The target is a cystatin domain-containing protein from Onchocercidae.

Target sequence: MELLPTILTKVNQQSNDEYHLMPIKLLKVSSQVVAGMKYKMEVQVARSECKKSANEQVNLKACKKLEGHPEQVMTLEVWEKPWEDFLQVNILETKALSSV

Starting minibinder: SNEERRNSFEFPLKNERATRLFLEFARRQHEIGLEGKRTGDVPLAIRLQKRTFRRYKRLIKEALAQ

Structure prediction before any mutation:
């Protein structure tokens, strides 16, 4: 399992955006061992060329960044317990990466 | 709890080595958890996750100190 594509797949399931968001860069992370793993992370994300209207299952690793669109930084909280097949992703904050 | 504080870290991922180490760490934690599912020994999986956490916390701290 690759962490960032898996998390962004969950984020996209919560979104009404026409395009799938893809991870660009992991900016900050905190983690702790509890019952499983909890992560809090800041991830730079961008819209991809992969549309949600496509009939095929999306592989975010194969998607290319959609040029000409602003990027965002998402603060995410992740809780994973693999022995229960449990993965929870909460979007805590979304902000613009930069603006003029 | 105090144990939760000792078993946590927070790092800005300022360089590629620290980022790679964190991603390796996350992959190992997932794999340990899946092994706990396969064997049914979740307490062992948690102990191994704590050991792996301490090792990678040190490695990432060292990578960021360079």
């Amino acid at each position: 399992m690759e962490l960032l594509p898996t998390i962004l797949t969950k984020v996209n399931q919560q979104s009404n955006d026409e395009y799938h968001l893809m991870p660009i860069k992991l900016l900050k992370v905190s983690s702790q061992v509890v019952a499983g793993m909890k992560y809090k992370m800041e991830v730079q994300v961008a819209r991809s060329e992969c549309k949600k209207s496509a009939n095929e299952q999306v592989n975010l690793k194969a998607c290319k960044k959609l040029e000409g669109h602003p990027e965002q930084v998402m603060t995410l909280e992740v809780w994973e317990k693999p022995w229960e097949d449990f993965l929870q992703v909460n979007i805590l904050e979304t902000k613009a990466l930069s603006s003029v | 709890s105090n144990e939760e504080r000792r078993n946590s870290f927070e790092f800005p991922l300022k360089n590629e080595r620290a980022t790679r180490l964190f991603l390796e760490f996350a992959r190992r934690q997932h794999e340990i958890g899946l092994e706990g599912k396969r064997t049914g020994d979740v307490p062992l999986a948690i102990r191994l996750q704590k050991r792996t956490f301490r090792r990678y916390k040190r490695l990432i701290k060292e990578a960021l100190a360079q």

All structures and binding outcomes here come from computation, and none has been measured.

The starting design serves as the current lead, and the first mutant replaces E with V at position 10. This glutamate, on the binder's strand, touches target S30 and forms a salt bridge with target K28. Predicted affinity stays about the same, so the lead stands. Valine keeps only the S30 contact, which suggests that the salt bridge adds little or that valine's preference for strands offsets its loss.

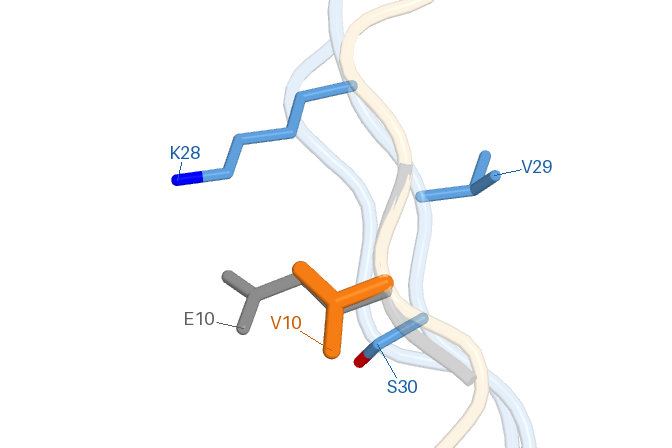
E to V at position 10 near target K28, V29 and S30, with the old side chain gray, the new one orange and target residues blue. The close-ups each come from a single predicted structure, whose polar contacts are dashed; the text goes by what most predictions agree on, which may be fewer bonds.

Two replacements come together: L to K at position 34 and K to R at position 50. In the binder, L34 in helix 2 rests on target P82, and K50 in helix 3 on target V33. The mutant shows essentially unchanged predicted binding and is set aside. Both contacts survive, although binder H30 leaves P82. The long carbon stems of lysine and arginine can probably supply the nonpolar surface these sites need.

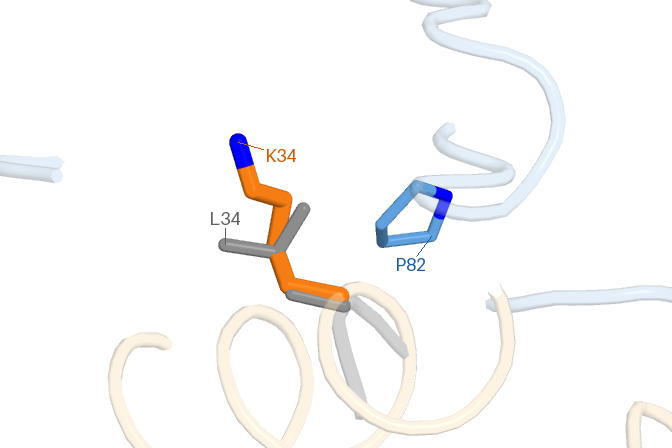
L to K at position 34, beside target P82.

The next replacement is Q to R at position 29, where the helix 2 glutamine lies against target M37. Versus the current lead, this mutant is predicted to bind far worse and is dropped. Arginine still reaches M37, but binder A26 loses target Y39 and binder A45 loses target W83. A longer, charged side chain in these largely nonpolar surroundings may push the helices out of place.

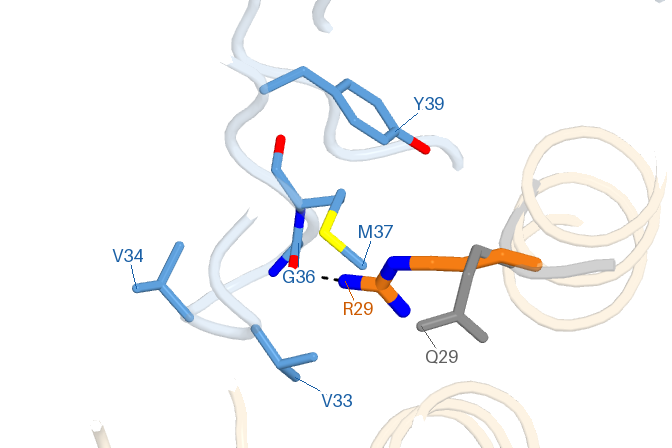
Q to R at position 29, among target V33, V34, G36, M37 and Y39.

In helix 3, L goes to K at position 59, a site with no lasting target contact. The prediction places the mutant about level with the current lead, which stays. Lysine makes no lasting contact either, so the interface probably feels little of the added charge.

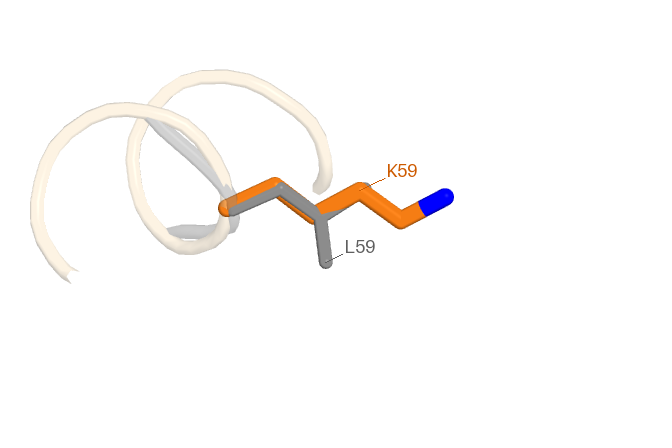
L to K at position 59, with no target residue near enough to draw.

Another mutant changes Q to Y at position 29, replacing the glutamine that meets target M37. With this change, the binder is expected to hold the target more loosely, so glutamine stays. Tyrosine touches target G36, M37 and P82 and hydrogen bonds to the backbone of the first two. Binder F22 gains target M41, and binder F53 gains M37. However, binder A26 loses target Y39, and binder V42 and A45 both lose target W83. As with arginine, extra bulk seems to disturb the surrounding fit by more than the new contacts repay.

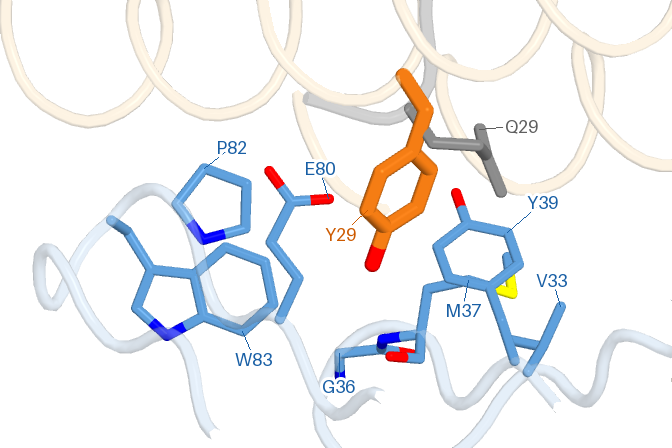
Q to Y at position 29, with nearby target residues including G36, M37, Y39 and P82.

On the binder's strand, P goes to E at position 12. The proline only grazes target L27 and K28. Predicted affinity improves, and this mutant becomes the current lead. Glutamate settles against K28, and binder F53 picks up target Q32. Proline is a poor strand residue, so removing it may ease pairing with the target's strand. A negative charge near K28 could also help, although no salt bridge appears.

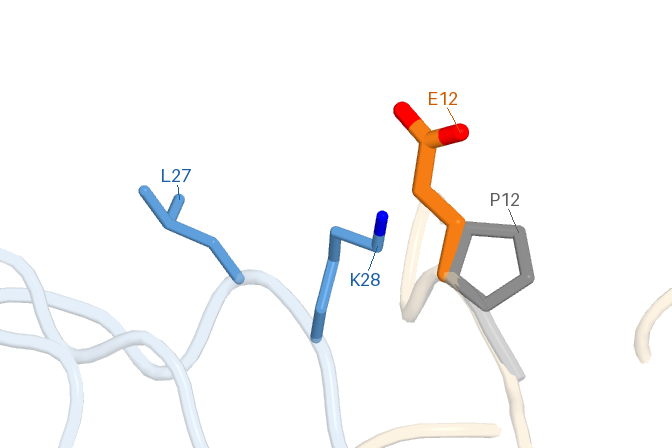
P to E at position 12, next to target L27 and K28.

The next mutant combines G to A at position 36, in helix 2, with R to K at position 51, in helix 3. Neither original residue has a steady target contact. The pair shows much the same modelled binding as the current lead and is not kept. Alanine reaches target W83, while K51 makes no steady contact. Binder I46 and Q49 both lose W83, so contact with the tryptophan may simply be redistributed.

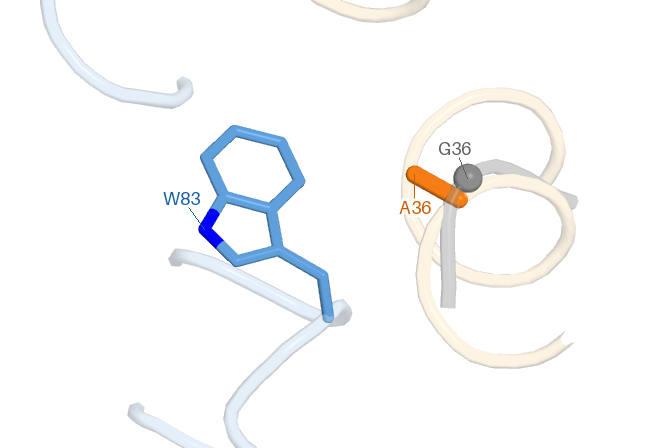
G to A at position 36, beside target W83.

In helix 3, V goes to I at position 42, where the valine leans on target W83. Versus the current lead, the mutant is predicted to bind about equally well, and valine stays. Isoleucine meets the same ring, and its extra carbon apparently finds nothing useful to fill.

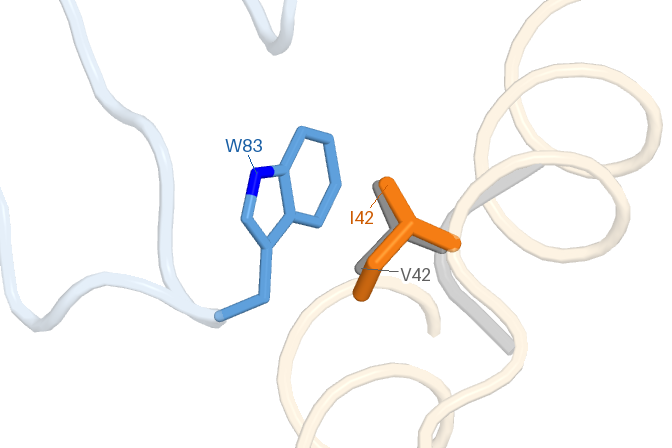
V to I at position 42, against target W83.

E to Y at position 12 is now paired with Q to R at position 29. The glutamate touches target K28, and the glutamine target M37. The computed result puts this mutant far below the current lead, and it is discarded. Tyrosine touches and hydrogen bonds to K28, while arginine meets target G36 and M37 and bonds to the G36 backbone. The binder's strand gains contacts, but its A26, L34 and F53 lose target Y39, P82 and S31, respectively. Arginine is the likelier culprit, since it caused a large drop alone. The tyrosine's own effect remains unknown.

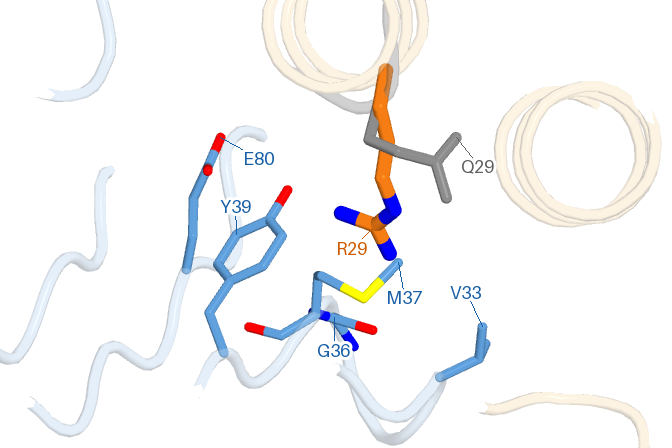
Q to R at position 29, surrounded by target V33, G36, M37, Y39 and E80.

Two phenylalanines change together: F to M at position 9 and F to L at position 53. Binder F9 touches target S31 and shares a backbone hydrogen bond with it, while binder F53 spans target S31, Q32, V33 and M37. With both replacements, the binder is predicted to grip more tightly, making this the current lead. Methionine keeps just the backbone bond, and leucine keeps Q32 and V33. Binder Q49 gains V33, and binder F22 loses target L3. Slimmer side chains may let helix 3 sit more comfortably against the target's strand, but neither replacement can be credited alone.

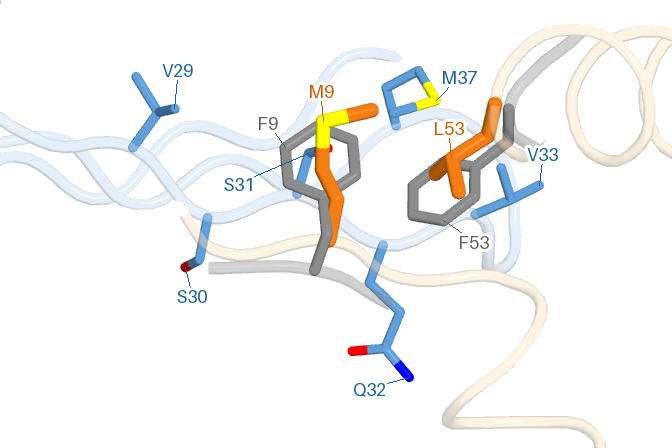
F to L at position 53 and F to M at position 9, along target V29 through V33 and M37.

Next comes I to T at position 46, where the helix 3 isoleucine contacts target W83. Computed affinity rises, and the mutant takes over as the current lead. Threonine only brushes target V33, V34 and W83, and binder Q49 loses W83. These contacts do not explain the gain. A small polar side chain may suit a loosely filled, perhaps partly solvated site better than a hydrophobic one.

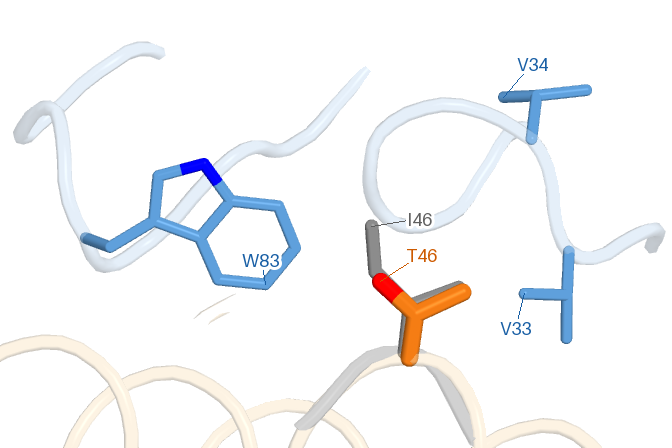
I to T at position 46, near target V33, V34 and W83.

This mutant joins G to A at position 36 with T to I at position 46. The glycine skims target W83, and the threonine lightly meets target V33, V34 and W83. The combination shows reduced predicted binding, so the lead stands. Alanine now rests on W83, while isoleucine makes only glancing contact with that ring and target V33 through G36. Restoring isoleucine probably undoes the preceding gain, although the alanine may contribute.

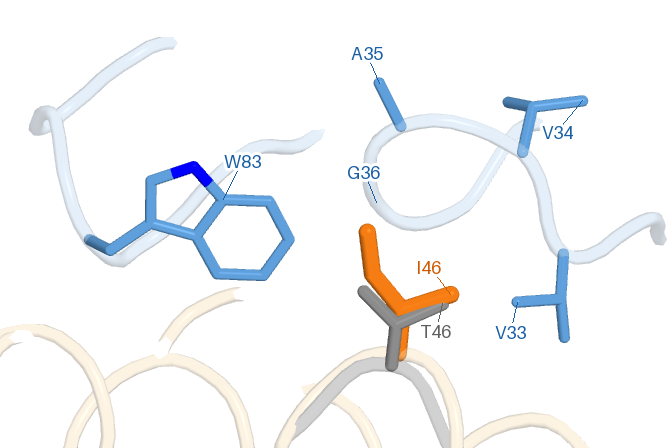
T to I at position 46, near target V33, V34, A35, G36 and W83.

The valine that leans on target W83 changes again, this time V to L at position 42. Compared with the current lead, the mutant is expected to bind about as well, and it is not adopted. Leucine preserves the contact. With all three branched aliphatic residues faring alike, nonpolar character seems to matter more here than exact shape.

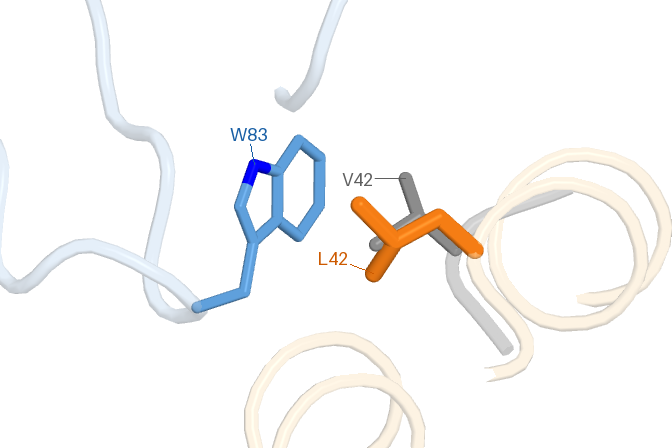
V to L at position 42, against target W83.

On the strand, E goes to G at position 10, where the glutamate now touches only target S30. The model ranks this mutant roughly even with the current lead, and glutamate stays. Glycine just grazes target V29 and S30, and binder L23 loses target L4. Together with the valine result, this suggests that the side chain at position 10 contributes little.

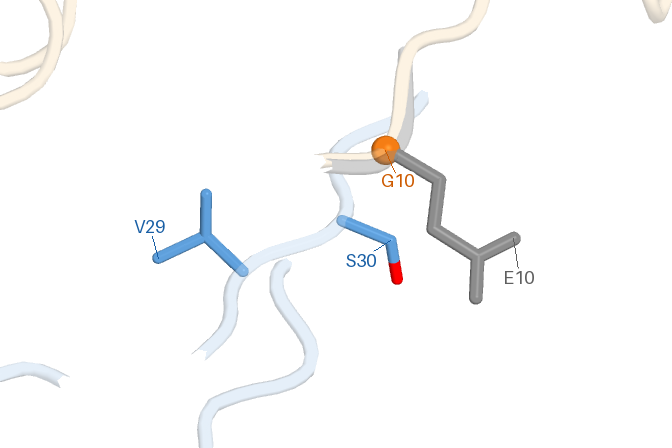
E to G at position 10, beside target V29 and S30.

Helix 3 takes two replacements, T to V at position 46 and L to M at position 53. The threonine sits lightly by target V33, V34 and W83, and the leucine contacts V33. Once both are made, the predicted grip loosens, and the mutant is dropped. Valine engages W83, and methionine spreads over target S31, Q32 and V33. Both resemble the contacts of the earlier I46 and F53. Losing threonine's hydroxyl or lengthening residue 53 could be responsible, and this pair cannot separate the two.

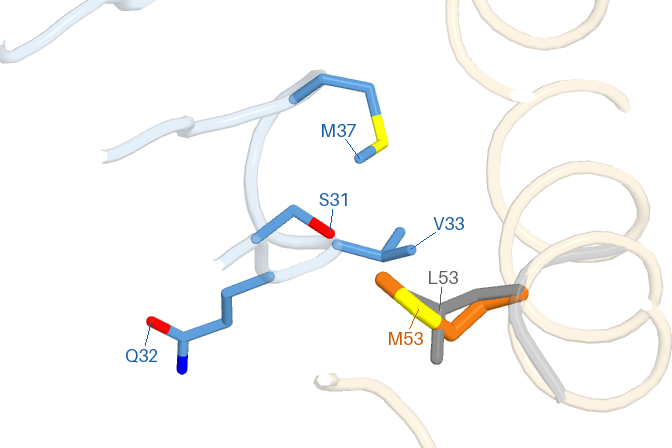
L to M at position 53, near target S31, Q32, V33 and M37.

In helix 2, L goes to M at position 23. The leucine meets L3 and L4 of the target's helix. Predicted affinity holds about steady, and the lead is unchanged. Methionine retains only L4, while binder M9, F25 and L53 each gain target S31. Either nonpolar side chain appears adequate for this leucine patch.

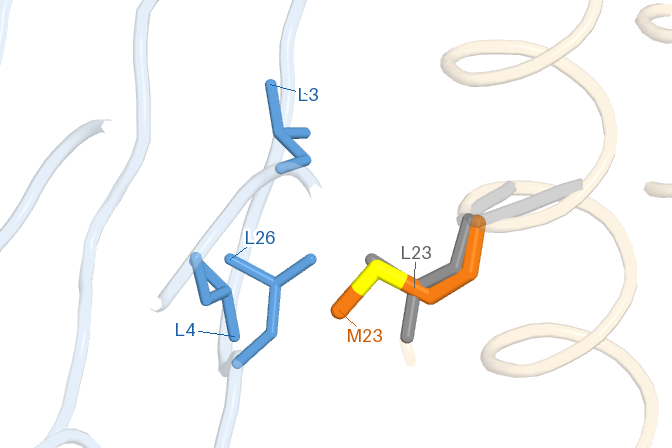
L to M at position 23, near target L3, L4 and L26.

A further mutant pairs N to I at position 7 with K to Y at position 37. Binder N7, in helix 1, makes a backbone hydrogen bond with target V33. Binder K37, in helix 2, lies on target W83 and forms a salt bridge with target D85. The mutant shows weaker modelled binding and is not carried forward. Isoleucine preserves the backbone bond, and tyrosine keeps W83 but loses the salt bridge. Binder L23 also loses target L4, and binder H30 no longer rests against target E80. The missing charge pair is a plausible cause, though neither replacement is tested alone.

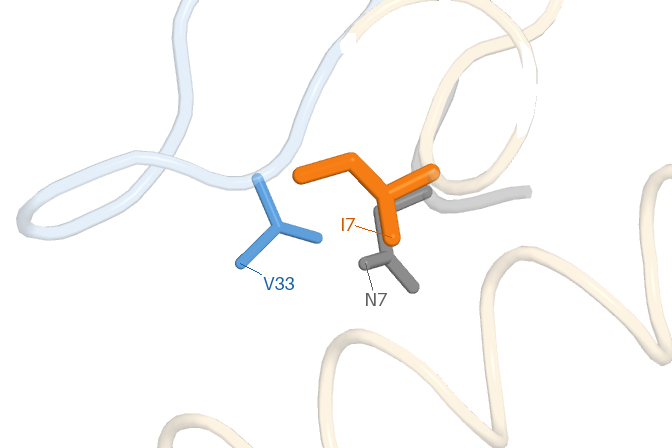
N to I at position 7, beside target V33.

The best design overall carries F to M at position 9, P to E at position 12, I to T at position 46 and F to L at position 53. It is predicted to bind far better than the starting design, with a confidently modelled interface.

Final sequence: SNEERRNSMEFELKNERATRLFLEFARRQHEIGLEGKRTGDVPLATRLQKRTLRRYKRLIKEALAQ

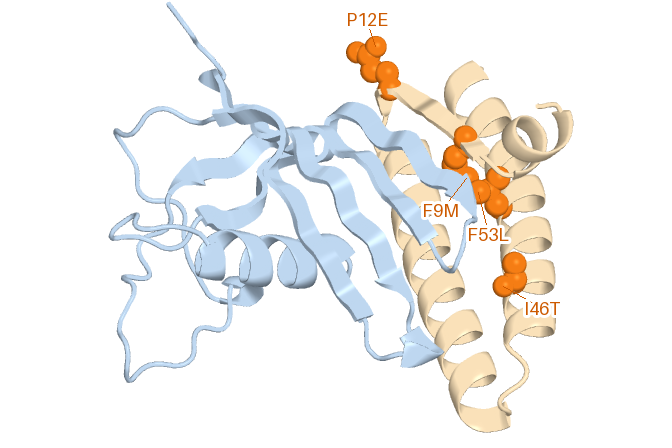
The whole final complex, with the target pale blue, the binder pale orange and side chains that differ from the start as orange spheres.

The predictions favor a binder that pairs with the target's strand, with backbone hydrogen bonds from binder positions 7, 9, 11 and 13 to target V33, S31, V29 and L27. Glutamate is preferred to proline at position 12, while position 10 tolerates valine or glycine. Nonpolar binder residues L13, F22, L23, F25 and A26 cover target L3, L4, L26, V29, M37 and Y39, although of these only L23 has been varied.

Around target E80 to D85, the favored design keeps the hydrogen bond from binder H30 to E80, a carbon-rich side chain at position 34 against P82, and lysine at position 37 to reach D85. Target W83 is met by binder A45 and by valine, isoleucine or leucine at position 42. Threonine is preferred at position 46, and leucine at position 53 is favored in combination with methionine at position 9.

The clearest things to avoid are arginine and tyrosine at position 29, where glutamine fits better beside target M37. Hydrophobic replacements for binder T46 and loss of the charge at binder K37 also call for caution. Across these predictions, added contacts are a poor guide to improvement, and bulk that displaces its neighbors tends to cost more than it brings.